Q: The target is a PIN domain-containing protein: MDNRVFLDTNYFIDAIHRKPEKNILEALIGYAAYVSPISVPIYCYLFKIEVPNDNLSIQIEKFRFVDLTREILEKAVSGPTKDLEDNIQLHSAAEAECDYFLTNDEELLKMKFFGKTKIASKLSDNYS

The starting binder is a nanobody: EVQLVESGGGLVQAGGSLRLSCVASGITKNGIMDAWYRQPPGNERDWVATIKDNEPYYADSVKGRFTVSRDNAKNTLYLQMNSLEPEDTATYYCWDTRKSIWGQGTLVTVSS

Folding the sequences together gives this model.
């Protein structure tokens, strides 16, 4: 089974745009990287990215997308946090059976796990 | 319909102990209660403990005092709470990550 990693929206943006010096994509080599489809329009809104856009198309091909289904939305509305976007992403990671959920959100990191998915800020030997 | 039912809450003196239980009712053979949350009066619901593949994980505020465990044969999730402090006063909720459902909650009040 490949190690599966879900990136929250900010981690995704950092990987493809905001923080190239962090070598996030290089650290993902050997992993199957997953994102929610909601991360793309959020990125485009925040950074004024217009479509059609060839560079954006190239970047999104590097990731697997977890379809945003009605089932995921219904679960996300129920919790566990007050933030719907976070809940959508957490439930998306669980649906894709991700081993890790990458985020720098301190409140999510305090949860340590969402089901079987470990919530972490990096992939290295950073186990608690 | 699946319902999670917590029990074992009540009033206890500081330093005391309580054991909470959470049982799934209905036809949920494929749901797995895996976490406890709590909501102190007037505050947000906070994560307390999770059990993953029989390994327990705890919020820093309860580590060493609380123990989460699961009896798969009885489809029951437990939270053993020792050395209770007034700050532990909250409604405790059982959570099933896979189904994204909450229990009804059980109130724990710790008096000084």
């Amino acid at each position: 089974m490949d190690n599966r990693v879900f990136l929250d929206t900010n981690y995704f943006i950092d990987a493809i745009h905001r923080k190239p010096e962090k070598n996030i994509l290089e650290a993902l080599i050997g992993y199957a990287a997953y994102v929610s489809p909601i991360s793309v329009p959020i990125y485009c809104y925040l950074f004024k990215i217009e479509v059609p856009n060839d560079n954006l198309s190239i970047q999104i091909e590097k990731f697997r997308f977890v379809d945003l289904t009605r089932e995921i939305l219904e679960k996300a509305v129920s919790g566990p946090t007050k933030d719907l976007e976070d809940n959508i992403q957490l439930h998306s990671a669980a649906e894709a059976e991700c081993d890790y959920f990458l985020t720098n959100d301190e409140e999510l990191l305090k949860m340590k796990f969402f089901g079987k998915t470990k919530i972490a800020s990096k992939l290295s030997d950073n186990y608690s | 319909e699946v319902q999670l039912v917590e029990s074992g809450g009540g009033l206890v003196q500081a330093g005391g102990s309580l054991r909470l239980s959470c049982v799934a009712s209905g036809i949920t053979k494929n749901g797995i209660m895996d976490a406890w949350y709590r909501q102190p009066p007037g505050n947000e619901r906070d994560w307390v403990a999770t059990i993953k593949d029989n390994e327990p994980y705890y919020a820093d505020s309860v580590k060493g005092r609380f123990t989460v465990s699961r009896d798969n044969a009885k489809n029951t999730l437990y939270l053993q709470m020792n050395s209770l402090e007034p700050e532990d006063t909250a409604t405790y909720y059982c959570w099933d990550t896979r189904k994204s459902i909450w229990g009804q909650g059980t109130l724990v009040t710790v008096s000084s």

Where do they meet?

A: The site spans target helix residues Lys75, Ser78, His91, Ala94, Lys110 and Met111, and loop residues Gly79, Pro80, Lys82 and Lys112 through Lys116. Numbering is sequential along each chain, not by an antibody scheme. All structures and outcomes here are computed, and none has been checked by experiment.

Q: Binder Tyr57 rests against target Phe113, while Ser100 hydrogen-bonds to target His91 and the Lys75 backbone. What if tyrosine 57 and serine 100 both go to aspartate?

A: A large loss is predicted, with no reliable binding mode. Burying charge may be costly at either position.

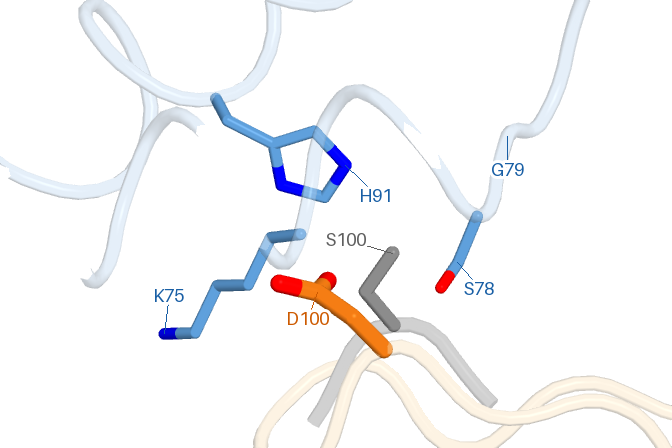
Serine 100 (gray) to aspartate (orange), overlaid on the earlier pose, with target Lys75, Ser78 and His91 in blue. Throughout, dashed lines are the polar contacts of just the one model drawn; the text follows the consensus of the predictions, so the two can differ.

Q: What about aspartate 34 to alanine, threonine 97 to histidine and serine 100 to alanine? Asp34 grazes target Gly115, and Thr97 meets target Phe114 and Gly115.

A: The prediction is essentially unchanged, so the baseline stays. His97 keeps those contacts, Ala34 has no steady partner, and Ala100 still touches target Lys75. The serine's hydrogen bonds seem dispensable.

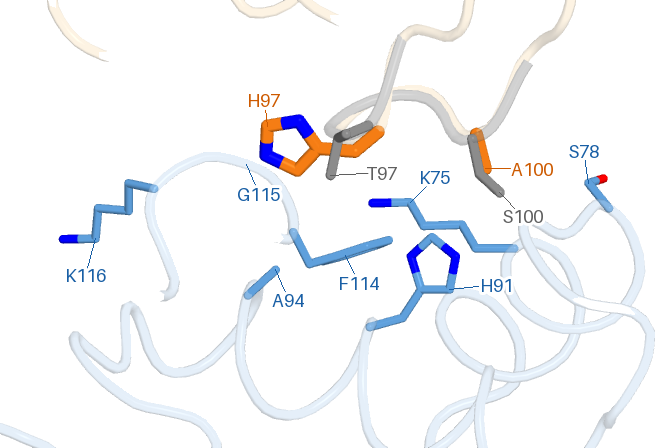
Threonine 97 to histidine and serine 100 to alanine, near target Lys75, His91 and Phe114.

Q: And serine 100 to threonine alone, beside target Lys75 and His91?

A: That brings a large predicted loss and no dependable placement. Threonine keeps the hydroxyl, so its extra methyl probably crowds the spot.

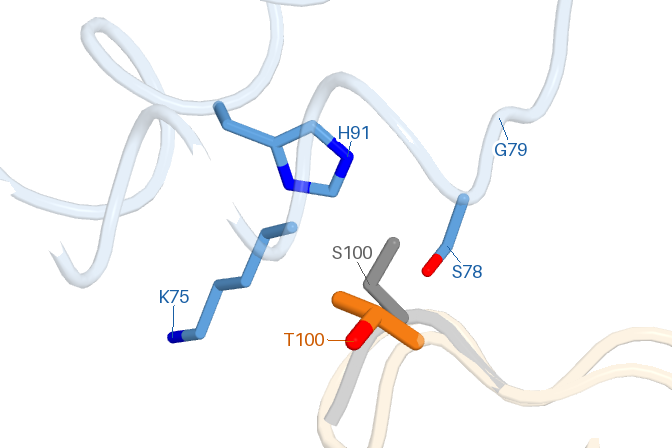
Serine 100 to threonine, with target Lys75, Ser78 and His91.

Q: Asp53, in CDR2, only brushes target Lys116. How does aspartate 53 to glutamine fare?

A: The predicted loss is large, and the docking uncertain. Negative charge near that lysine may matter, though so faint a contact explains little.

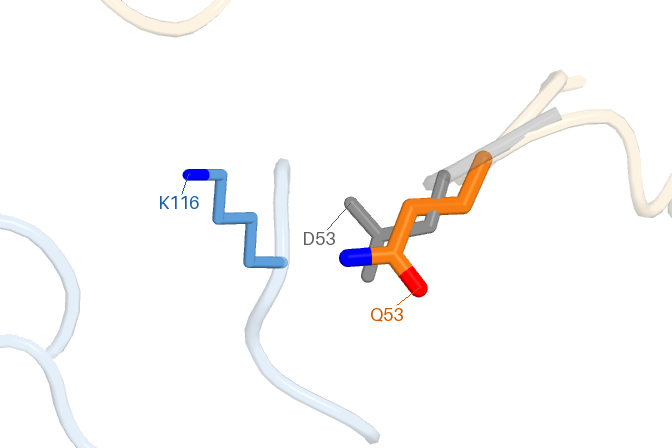
Aspartate 53 to glutamine, beside target Lys116.

Q: Binder Lys52 lies against target Phe113 and Lys116, and Tyr57 shares Phe113. What of lysine 52 to tryptophan with tyrosine 57 to phenylalanine?

A: This mutant suffers a large predicted loss, with no settled pose. The indole's bulk or the missing hydroxyl could be responsible.

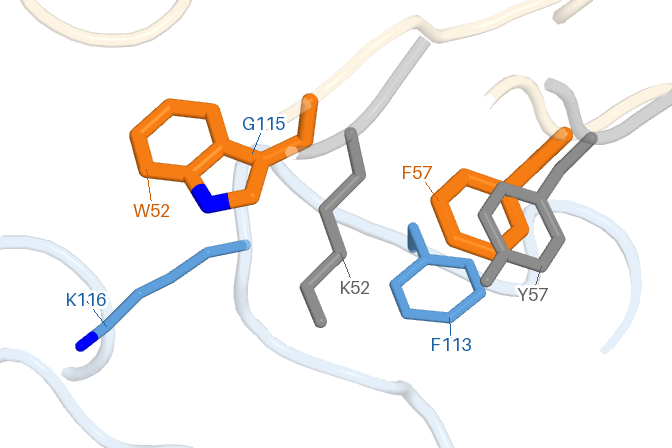
Lysine 52 to tryptophan and tyrosine 57 to phenylalanine, near target Phe113 and Lys116.

Q: Binder Tyr58 hydrogen-bonds through its backbone to target Lys112. What does tyrosine 58 to serine do?

A: It gives a predicted gain and becomes the baseline. The backbone bond persists, so the contacts don't explain why.

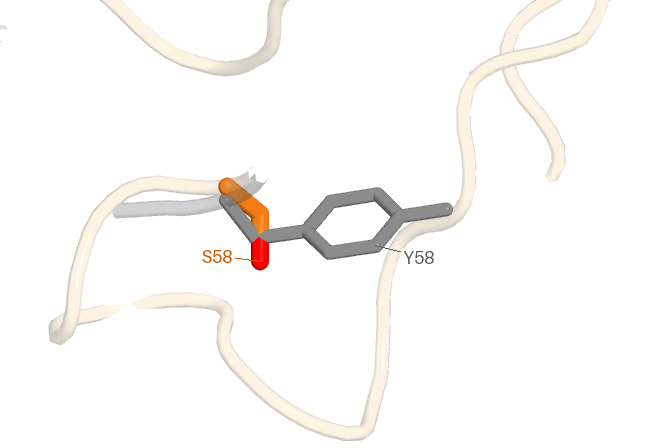
Tyrosine 58 to serine, with no target residue close enough to draw.

Q: Suppose serine 58 returns to tyrosine, with asparagine 54 to aspartate and threonine 97 to methionine? Ser58 bonds to target Lys112, Asn54 has no steady partner, and Thr97 meets target Phe114 and Gly115.

A: A large predicted loss follows, without a credible pose. Undoing Ser58 may contribute, but the edits can't be separated.

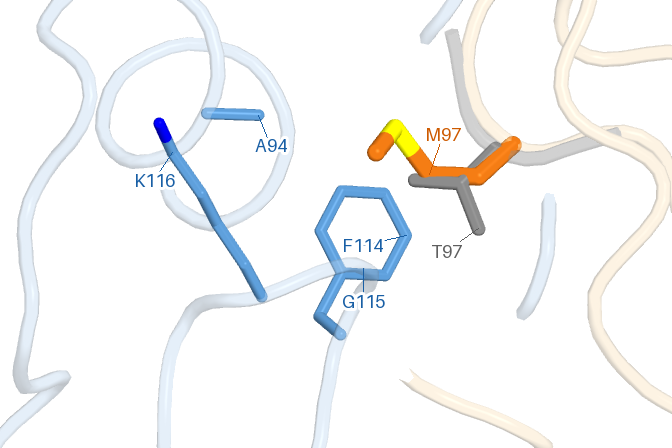
Threonine 97 to methionine, near target Ala94, Phe114 and Gly115.

Q: In CDR3, what about threonine 97 to tryptophan and serine 100 to alanine? The threonine touches target Phe114 and Gly115, the serine target Lys75 and His91.

A: Together they make a predicted gain, and both carry forward. Trp97 also reaches target Ala94, plausibly filling a hydrophobic hollow. Ala100 touches target Lys75 and bonds through its backbone to target Ser78, while binder Ser58 loses its bond.

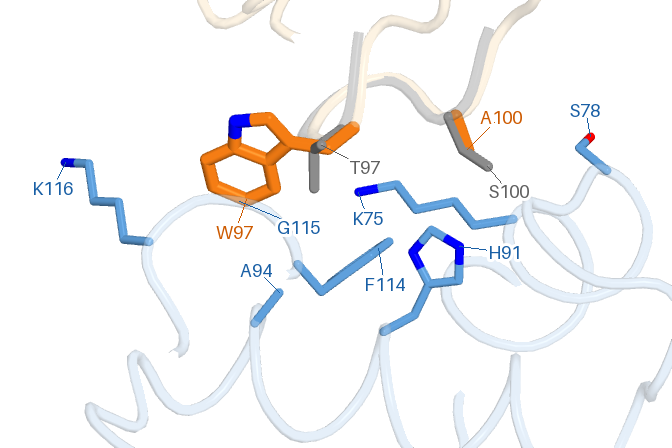
Threonine 97 to tryptophan and serine 100 to alanine, with target Ser78, Ala94 and Phe114.

Q: Binder Arg98 makes a backbone bond to target Lys75 and sits near the like-charged target Lys116. What if arginine 98 goes to lysine, and that tryptophan 97 to histidine?

A: The result is a predicted loss. Lys98 keeps the bond, but His97 falls short of target Ala94, suggesting that the larger ring matters.

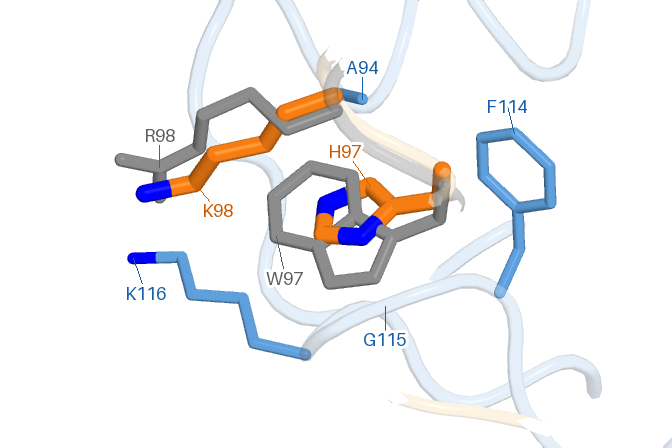
Tryptophan 97 to histidine and arginine 98 to lysine, near target Ala94, Phe114 and Lys116.

Q: How about aspartate 34 to leucine, lysine 52 to methionine and tyrosine 57 to isoleucine? On the target, Asp34 skims Gly115, Lys52 meets Phe113 and Lys116, and Tyr57 now meets Lys112 and Phe113.

A: The prediction is a large loss, with no trustworthy pose. Hydrophobicity alone doesn't appear to satisfy this target loop.

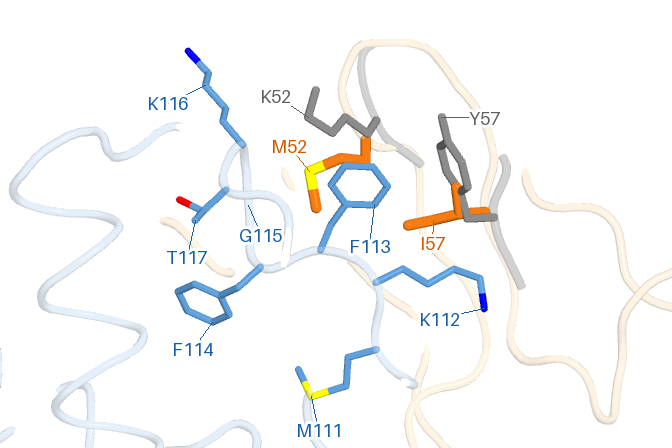
Lysine 52 to methionine and tyrosine 57 to isoleucine, overlaid on the earlier pose by target Lys112, Phe113 and Lys116.

Q: And lysine 52 to arginine with tyrosine 57 to arginine, at those same contacts?

A: Again the predicted loss is large and the placement unresolved. Target Lys112 and Lys116 may repel the arginines.

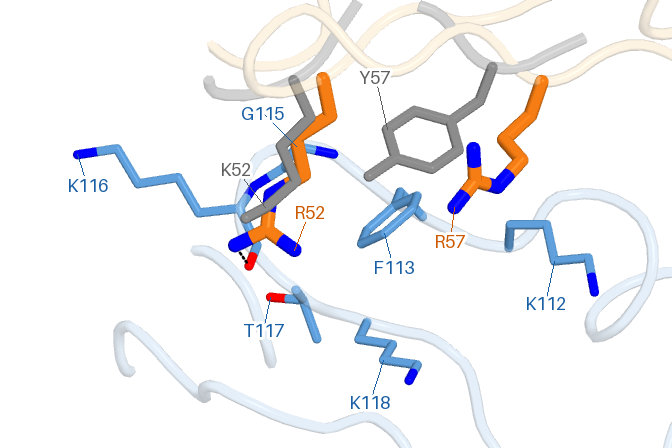
Lysine 52 and tyrosine 57 to arginine, near target Lys112, Phe113 and Lys116.

Q: What about lysine 52 to tyrosine and tyrosine 57 to arginine, both on target Phe113, plus alanine 100 to tyrosine, by target Lys75 and Ser78?

A: This too is a large predicted loss, lacking a clear pose. A ring probably overfills position 100, though any of the edits could contribute.

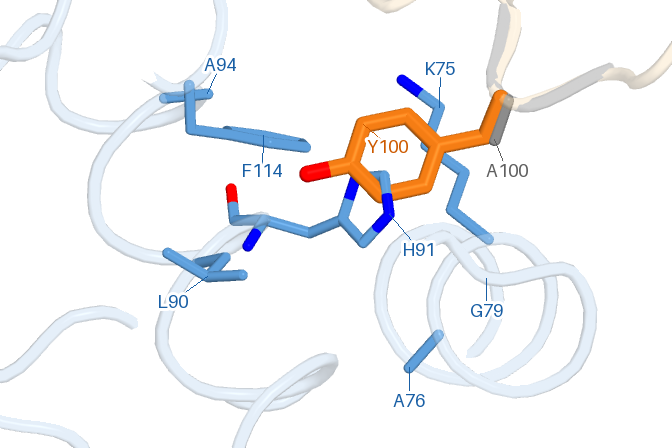
Alanine 100 to tyrosine, overlaid on the earlier pose among target Lys75, Leu90 and His91.

Q: What does tyrosine 57 to proline do alone, against target Lys112 and Phe113?

A: It yields a predicted loss. Pro57 touches both, while binder Lys52 trades target Lys116 for a bond to the target's Gly115 backbone. Proline may offer less surface or reshape CDR2.

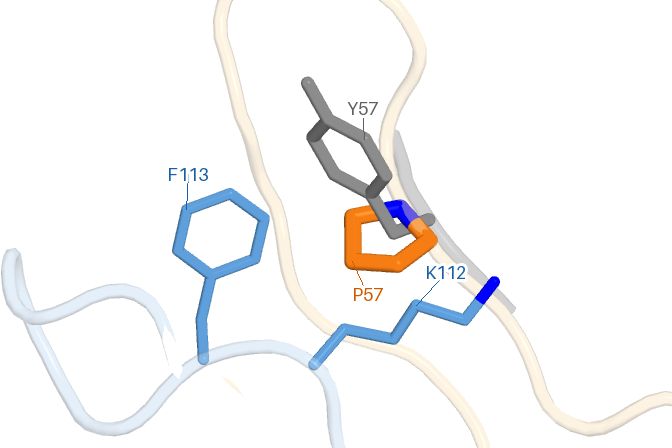
Tyrosine 57 to proline, beside target Lys112 and Phe113.

Q: Consider tyrosine 57 to glutamine, arginine 98 to lysine and alanine 100 to asparagine. The first touches target Lys112 and Phe113, and the others share target Lys75. What happens?

A: A large loss is predicted, and the binder sits differently. Gln57 bonds to target Glu97, Lys98 meets target Ser78, and Asn100 meets target Met111. The original fit presumably can't accommodate this combination.

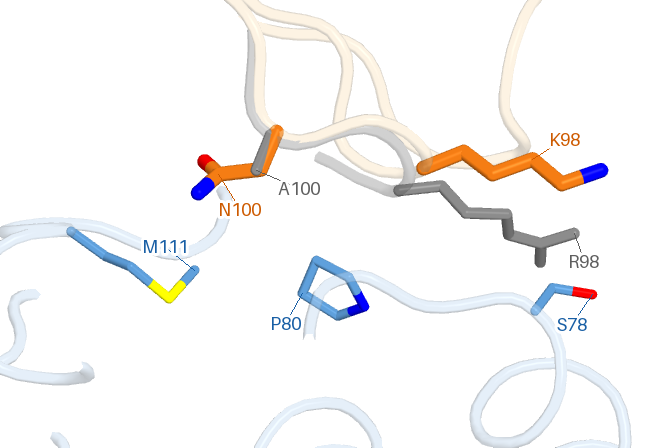
Arginine 98 to lysine and alanine 100 to asparagine, with the old binder overlaid on the new pose by target Ser78, Pro80 and Met111.

Q: What of lysine 29 to glycine, isoleucine 32 to glutamate and lysine 52 to asparagine? The first two, in CDR1, lack steady contacts, and Lys52 touches target Phe113 and Lys116.

A: This mutant shows a predicted gain and becomes the baseline. Glu32 forms a salt bridge with target Lys116, Asn52 keeps target Phe113, and Gly29 stays unengaged. Binder Arg98 no longer sits close to that lysine. Better charge matching is the likely reason, though no edit is isolated.

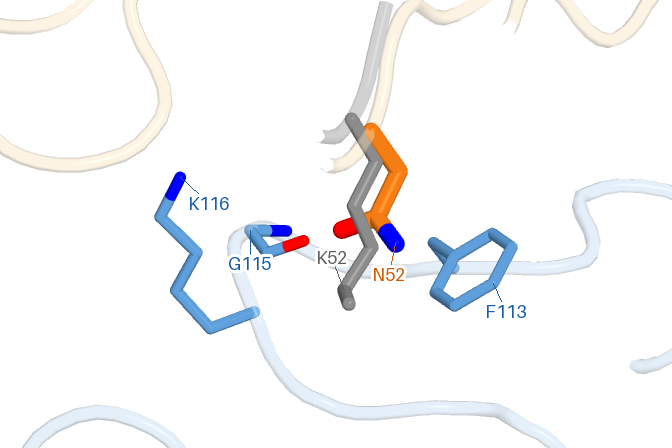
Lysine 52 to asparagine, near target Phe113, Gly115 and Lys116.

Q: And asparagine 52 to threonine, tyrosine 57 to serine and tryptophan 97 to asparagine? The first two touch target Phe113, and Trp97 covers target Ala94 and Phe114 through Lys116.

A: They bring a large predicted loss. Asn97 misses target Ala94 and Lys116, and binder Asp53 replaces Glu32 in the salt bridge. Thr52 bonds to the target's Gly115 backbone, and Ser57 keeps target Phe113. Removing two aromatic side chains probably thins the packing.

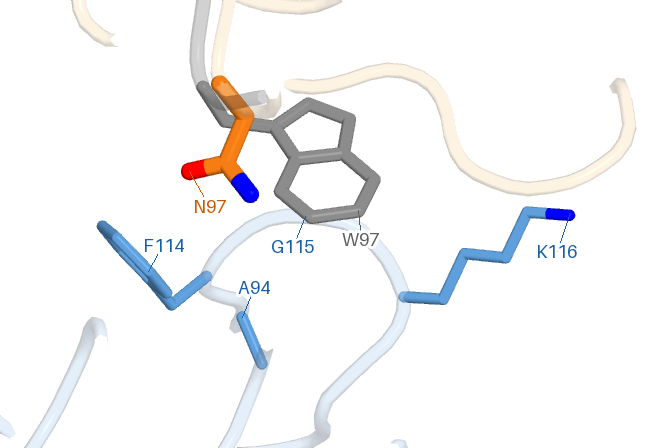
Tryptophan 97 to asparagine, with target Ala94, Phe114 and Lys116.

Q: Which design is best overall?

A: The one carrying Gly29, Glu32, Asn52, Ser58, Trp97 and Ala100, a large predicted gain over the start with a confidently modelled interface: EVQLVESGGGLVQAGGSLRLSCVASGITGNGEMDAWYRQPPGNERDWVATINDNEPYSADSVKGRFTVSRDNAKNTLYLQMNSLEPEDTATYYCWDWRKAIWGQGTLVTVSS

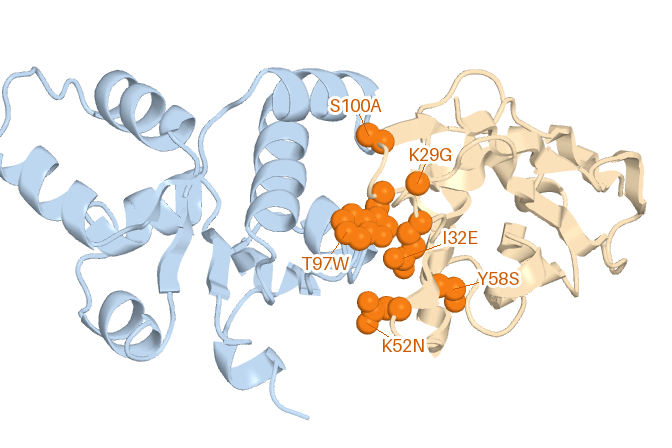
The final complex, with the target pale blue, the binder pale orange and the changed side chains as orange spheres.

Q: What does this target want from a binder?

A: The predictions favor aromatic packing on the target's Phe113 and Phe114 loop, from binder Tyr57 and Trp97. They favor a tiny residue at binder position 100 and serine over tyrosine at 58. Near target Lys116, they lean toward acidic binder residues at 32 and 53, with a neutral one at 52.

Unedited binder residues supply much of the rest: Tyr37, Trp95 and Trp102 surround target Pro80, Glu44 pairs with target Lys82, and Trp47 covers target Lys110 through Lys112.

The predictions disfavor anything larger than serine at 100, replacing Tyr57, shrinking Trp97 and adding positive charge beside the target's lysines, though much of that evidence comes from combined edits.